User: The target is a predicted nucleic acid-binding protein containing a PIN domain, from Thermococcus.

Target: MIEVFIDSSVLIEGLKGNPEAVKILNYLADGGAVAIINDIVVSEFLFHYIRLKSGVSPLTVKSSGKISEFIKEDEPLDFITQFHILPTDEETLLQAYNFMRRYNLLPNDAIILAACKVNNIERLATLDGDLIKVAREEGLELL

Starting binder: MSPQELMRRKMRMQRDLYEMELRIERVLAETGSVELAFEILSETIARLKAEYPELVPNIEERERMMRERLSQ

The two are predicted to dock like this:
């Protein structure tokens, strides 16, 4: 089965109805590939999901004691679990450290790139133009 | 079913098939047993057809492909 790693930008923009993100997700759903995320993507997704649903900073939601109003028993858990979830291991972190230095990447983008390389995932779906450029340099196919 | 819910079910079905294939690859690598690989395939496919009745044709196509690979 063809493997595609998906970053949080595609997931959030898909929930917002962005046509580019929706097109990517429909392509994957139609049997084009298995959609893979990792713990970094889950973390970023949940942070932005709280802002999307509440309309305010996640820090404000936390300070008000209202996380569970937006992170409910089933949703967005049911959304996250439609993907294959990879844990980040030490090999991935060490490679991410090298990518930060080589490509001037911030940690989360570096870990996403390293997760693809270490796990031999040849395809990446992202809406981040800077990550697209670096992923191509590393030989990944962009969706 | 809404188009969005169908999309999520398709994605989840593909995840489940992928994870089945990984398990089969591990069993073959660790044991060399094609018989165990076929048992995992048959049991998992039956469960997925029951869980995703609207996607049975897609599941059957993946089953056929995997049975051909295991027969080589």
């Amino acid at each position: 089965m063809i493997e595609v790693f998906i970053d949080s930008s595609v997931l959030i923009e898909g929930l917002k109805g962005n046509p580019e993100a929706v097109k990517i997700l429909n392509y994957l759903a139609d049997g084009g590939a298995v959609a893979i995320i990792n713990d970094i993507v889950v973390s970023e997704f949940l942070f932005h999901y709280i802002r999307l649903k509440s309309g305010v900073s996640p820090l404000t939601v936390k300070s008000s004691g209202k996380i569970s109003e937006f992170i409910k028993e089933d949703e967005p858990l049911d959304f996250i679990t439609q993907f294959h979830i990879l844990p980040t291991d030490e090999e991935t972190l060490l490679q991410a450290y090298n990518f930060m230095r080589r490509y001037n990447l911030l940690p989360n983008d570096a870990i996403i790139l390293a997760a693809c390389k270490v796990n031999n995932i040849e395809r990446l779906a992202t809406l981040d133009g800077d990550l697209i450029k670096v992923a191509r340099e590393e030989g990944l196919e962009l969706l | 079913m809404s188009p969005q819910e169908l999309m999520r079910r398709k994605m989840r079905m593909q995840r489940d098939l992928y994870e089945m294939e990984l398990r089969i690859e591990r069993v073959l690598a660790e044991t060399g047993s094609v018989e165990l690989a076929f048992e995992i395939l048959s049991e998992t496919i039956a469960r997925l057809k029951a869980e995703y009745p609207e996607l049975v044709p897609n599941i059957e196509e993946r089953e056929r492909m995997m049975r051909e690979r295991l027969s080589q």

Reply: All structures and binding effects here are predictions, not measurements, and may be mistaken.

User: The first variant combines M11H and R62S. Binder M11 rests against target L28, A29, Q82 and F83, and binder R62 touches target M1. Is the pair neutral for binding?

Reply: No, it is predicted to be beneficial, and this variant becomes the incumbent, the best design so far, on which further edits are made. H11 keeps methionine's neighbours and adds a hydrogen bond to the target's L25 backbone, while S62 makes no lasting contact. The new bond may explain the gain, but neither edit is isolated.

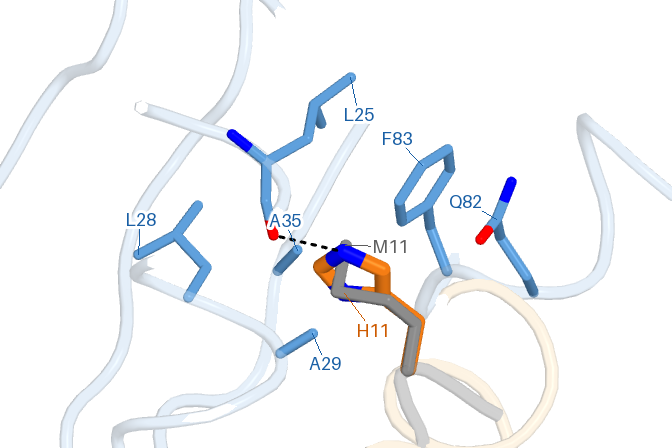
M11H is shown with target L25, L28, A29, Q82 and F83, with the old side chain gray, the new one orange and target residues blue. Here and below, any dashes link polar atoms that lie close in one sampled model; the text follows the consensus of the predictions, so the two can differ.

User: Binder M7 touches target L25 and N26. Binder Y18 lies against target M1, E3, V34 and H84, hydrogen bonding to E3. How do M7E and Y18F together affect the favourability of binding?

Reply: It falls sharply in the prediction, so the incumbent stays. The binder cannot be placed reliably, leaving its contacts unknown. A charge beside the target's nonpolar L25 or the loss of tyrosine's hydroxyl could be responsible.

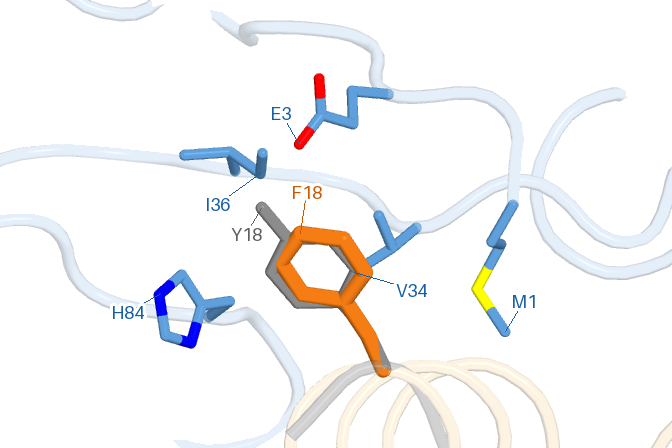
Y18F, laid onto the earlier design's pose, is shown with target M1, E3, V34, I36 and H84.

User: Binder E19 leans on target H84 and hydrogen bonds to it. Summarise the binding consequence of E19D.

Reply: Reduced predicted binding, so E19 stays. D19 retains the hydrogen bond but loses the packing. The shorter side chain may hold its charge in a less comfortable position.

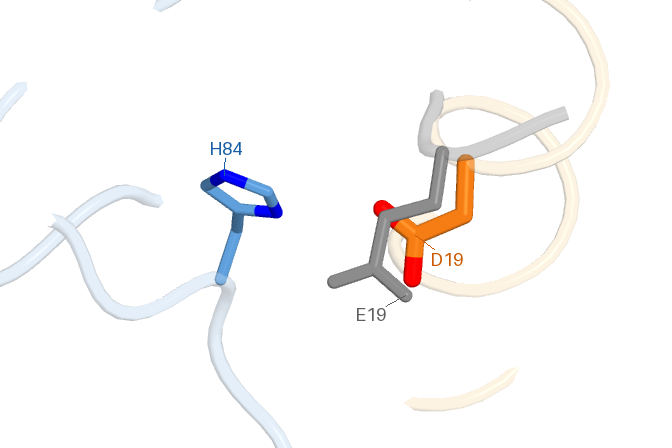
E19D is shown beside target H84.

User: Binder R8 forms a salt bridge with target E75 and touches F79 and Q82. Judge R8K: does binding drop?

Reply: No, it is predicted to hold about steady, and the incumbent stands. K8 keeps only the Q82 contact, suggesting that the salt bridge adds little, as is common for charge pairs open to water.

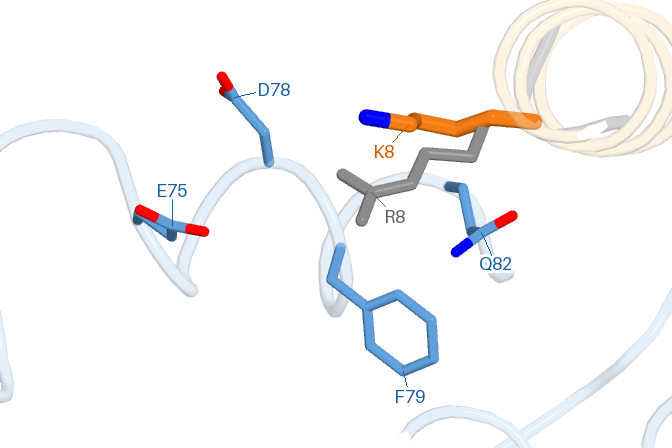
R8K is shown with target E75, D78, F79 and Q82.

User: Binder M13 has no consistent contact with the target. Is M13K neutral?

Reply: No, modelled binding improves, and the edit joins the incumbent. K13 makes no consistent contact either, but binder Q14 gains a hydrogen bond to the target's G32 backbone, and binder E21 reaches target M1. The effect seems indirect, perhaps a small change in how the helix sits.

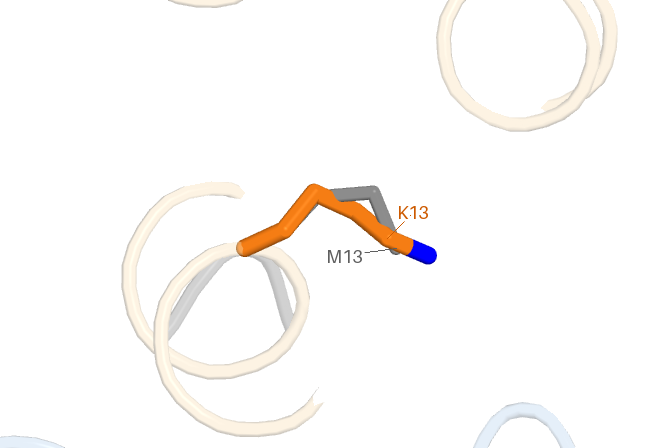
M13K is shown with no target residue near enough to draw.

User: In this incumbent, binder R8 pairs with target E75 and D78 and touches F79 and Q82. Binder Y18 has its earlier contacts plus target I36. What do R8V and Y18F together do to the favourability of binding?

Reply: It is essentially unaffected in the prediction, and neither edit is kept. V8 touches only Q82. F18 loses I36 and the hydrogen bond to E3, but still meets M1, E3, V34 and H84. The ring may matter more than its hydroxyl, which casts suspicion on M7E in the earlier pair, although that edit is not isolated.

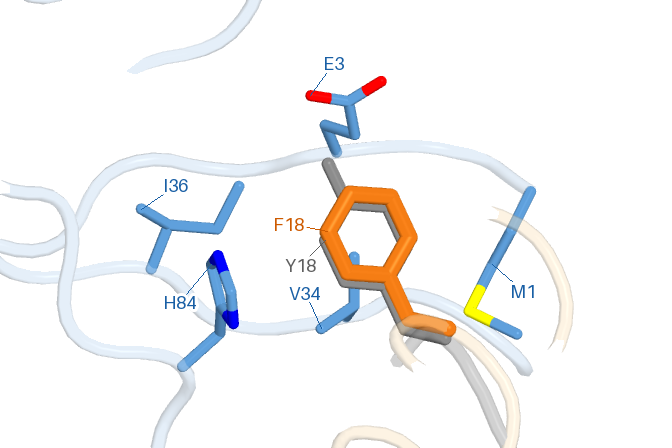
Y18F is shown with target M1, E3, V34, I36 and H84.

User: Binder E19 still touches and hydrogen bonds to target H84. Sum up the consequence of E19S.

Reply: Largely unaltered predicted binding, so E19 remains. S19 only grazes H84, while binder E21 gains a hydrogen bond to the target's M1 backbone, which may compensate. Since aspartate keeps the H84 bond and loses ground, that bond alone does not explain these results.

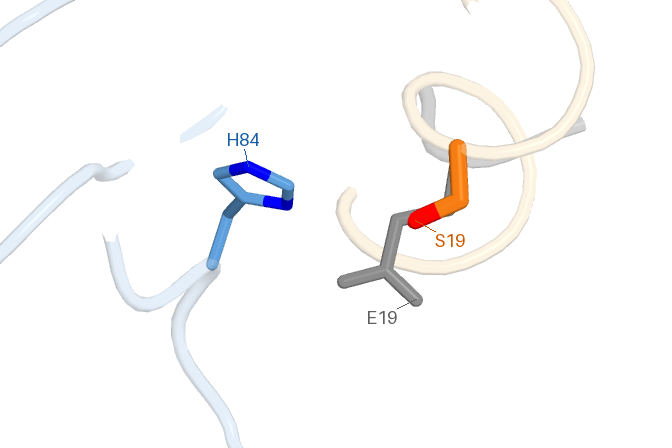
E19S is shown beside target H84.

User: Binder H11 bonds to the target's L25 backbone amid L28, A29, Q82 and F83. Binder Q14 touches target G32 and A33 and bonds to their backbones. Judge H11F with Q14N: does binding drop?

Reply: No, computed binding stays about level, and the incumbent is unchanged. F11 loses the hydrogen bond but adds packing against target L25 and A35. N14 bonds to the backbones of target A29 and A33 and touches M1, G32 and A33, while binder Y18 loses target I36. The edits could both be neutral, or could cancel.

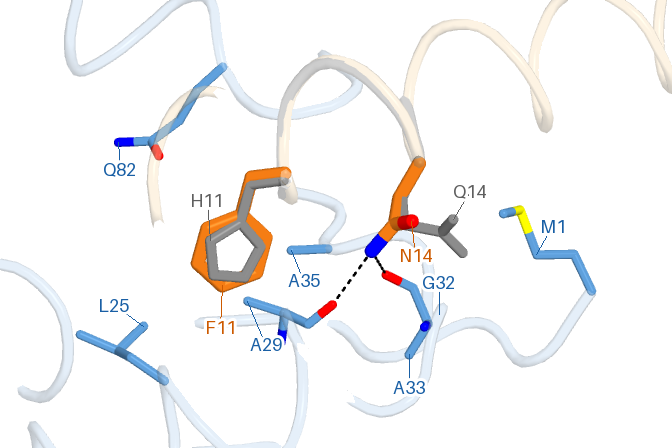
H11F and Q14N are shown with target M1, L25, A29, G32, A33, A35 and Q82.

User: Is Q14N alone neutral, given glutamine's bonds to target G32 and A33?

Reply: No, it is predicted to help, and it is carried forward. N14 bonds to the A29 and A33 backbones and stays against G32 and A33. The shorter amide seems to fit this backbone better, even though binder Y18 loses target I36 and binder E21 loses target M1. This also implies that H11F cancels the benefit in the paired variant.

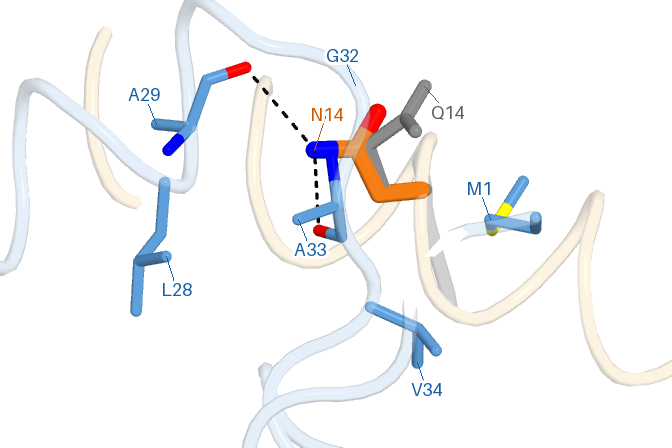
Q14N is shown with target M1, L28, A29, G32, A33 and V34.

User: Binder S33 sits in a loop without any lasting target contact. How does S33D affect the favourability of binding?

Reply: It hardly changes in the prediction, and the edit is left out. Binder D33 also stays clear of the target, so its charge probably has little to act on.

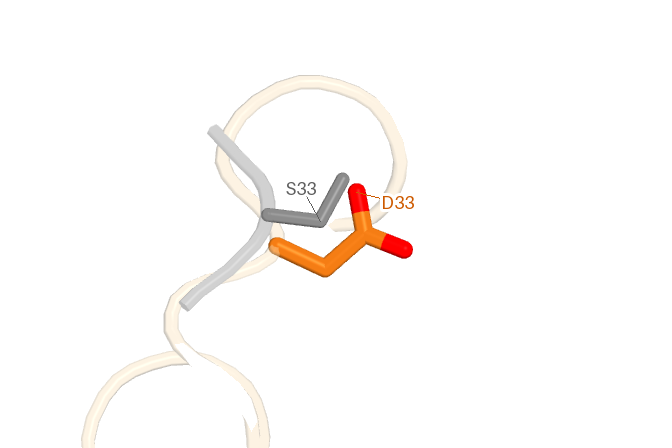
S33D is shown with no target residue close enough to appear.

User: Binder R15 hydrogen bonds to the target's T81 backbone and lies along F83 and H84. Summarise the consequence of R15Y.

Reply: Greatly reduced predicted binding, so R15 stays. Y15 touches only H84, and its neighbours suffer too: binder R8 loses target F79, binder Y18 loses H84, and binder E19 loses its bond to H84. Arginine's flexible stem and hydrogen-donating tip probably seat this part of the helix in a way a rigid ring cannot.

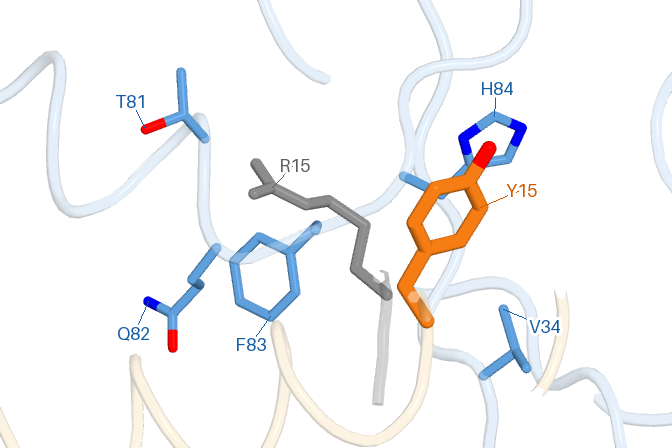
R15Y is shown with target V34, T81, Q82, F83 and H84.

User: Binder H11 still bonds to target L25 and contacts L28, A29, Q82 and F83. Is H11L neutral?

Reply: No, it is predicted to be detrimental, and H11 is retained. L11 keeps only L28 and A29. Histidine appears to suit the site by both spanning it and bonding to the backbone, which the side chains of leucine, methionine and phenylalanine do not match.

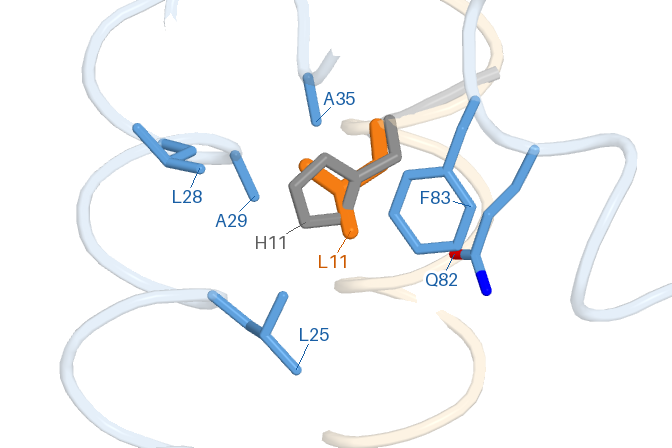
H11L is shown with target L25, L28, A29, A35, Q82 and F83.

User: Binder M7 rests on target L25 and N26. What does M7N do to the favourability of binding?

Reply: It is expected to stay much the same, and M7 remains. N7 trades the packing for a hydrogen bond to N26, plausibly an even exchange.

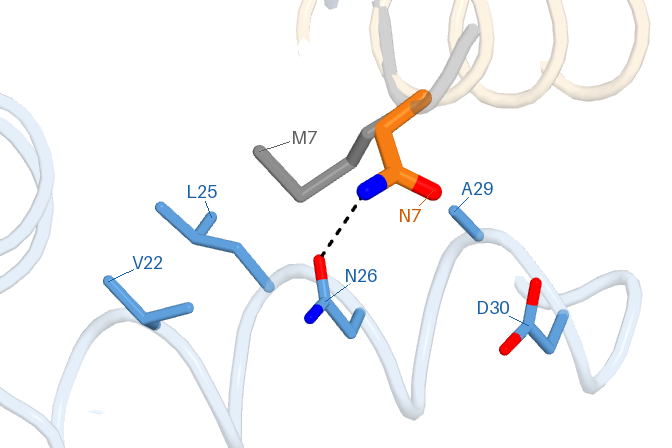
M7N is shown with target V22, L25, N26, A29 and D30.

User: Binder N14 bonds to the backbones of target A29 and A33 and touches G32 and A33. Sum up the consequence of N14F.

Reply: Weaker modelled binding, so the edit is dropped. F14 touches target M1, A29 and G32, and binder Y18 regains target I36. The ring cannot make the amide's hydrogen bonds, and the added packing apparently fails to replace them.

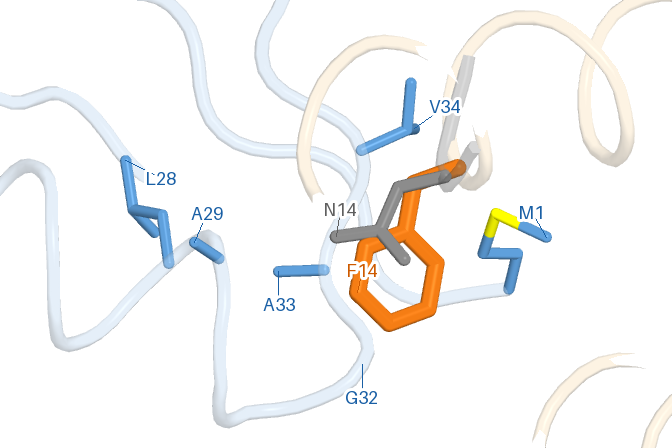
N14F is shown with target M1, L28, A29, G32, A33 and V34.

User: Judge N14G, which replaces the same backbone-bonding asparagine: does binding drop?

Reply: Yes, it is predicted to drop, and N14 stays. G14 merely brushes target M1 and V34. With both a large and a tiny replacement faring worse, the missing hydrogen bonds are the likely common cause. Glycine may also loosen the helix.

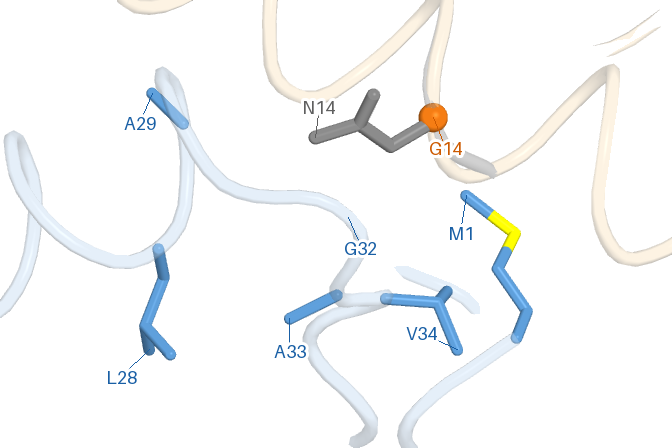
N14G is shown with target M1, L28, A29, G32, A33 and V34.

User: Binder K10 touches target A29 and forms a salt bridge with D30. Is K10L neutral?

Reply: No, computed binding worsens, so K10 is kept. L10 preserves the A29 contact but cannot pair with D30, suggesting that this salt bridge matters.

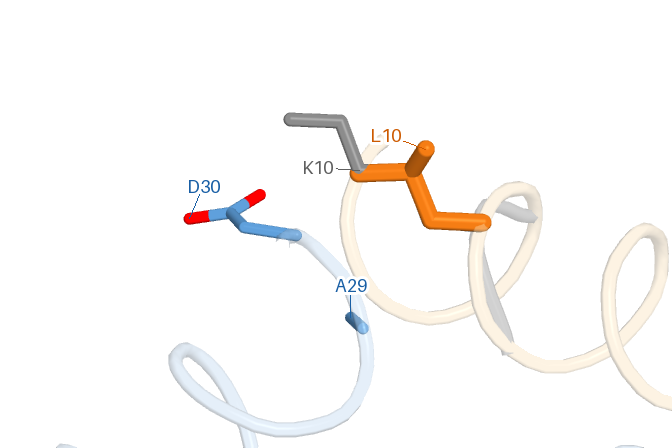
K10L is shown with target A29 and D30.

User: Which design is best overall, and what does this target want from a binder?

Reply: The incumbent with M11H, M13K, Q14N and R62S is predicted to bind far better than the start, with a confidently modelled interface.

Its sequence is: MSPQELMRRKHRKNRDLYEMELRIERVLAETGSVELAFEILSETIARLKAEYPELVPNIEESERMMRERLSQ

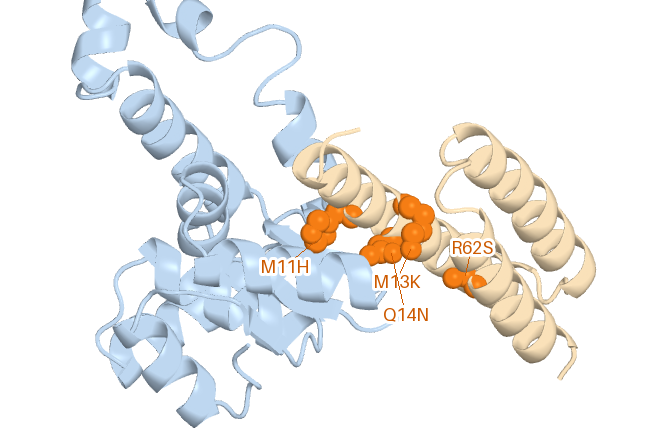
The whole complex is shown with the target pale blue, the binder pale orange and the side chains that differ from the start as orange spheres.

The predictions favour an interface carried by the binder's first helix, with polar side chains that reach the target's backbone: histidine at 11 for target L25, asparagine at 14 for A29 and A33, and arginine at 15 for T81. They also favour a positive charge at 10 opposite target D30, and lysine over methionine at 13, outside the contact surface. An aromatic ring at 18 covers target M1, E3, V34 and H84, apparently without needing a hydroxyl.

Binder positions 8 and 33 look tolerant, while 7 accepts asparagine and 19 accepts serine. The predictions argue most strongly against tyrosine at 15 and the M7E and Y18F pair. They also disfavour aspartate at 19, glycine at 14, and trading the polar contacts at 10, 11 or 14 for purely hydrophobic ones.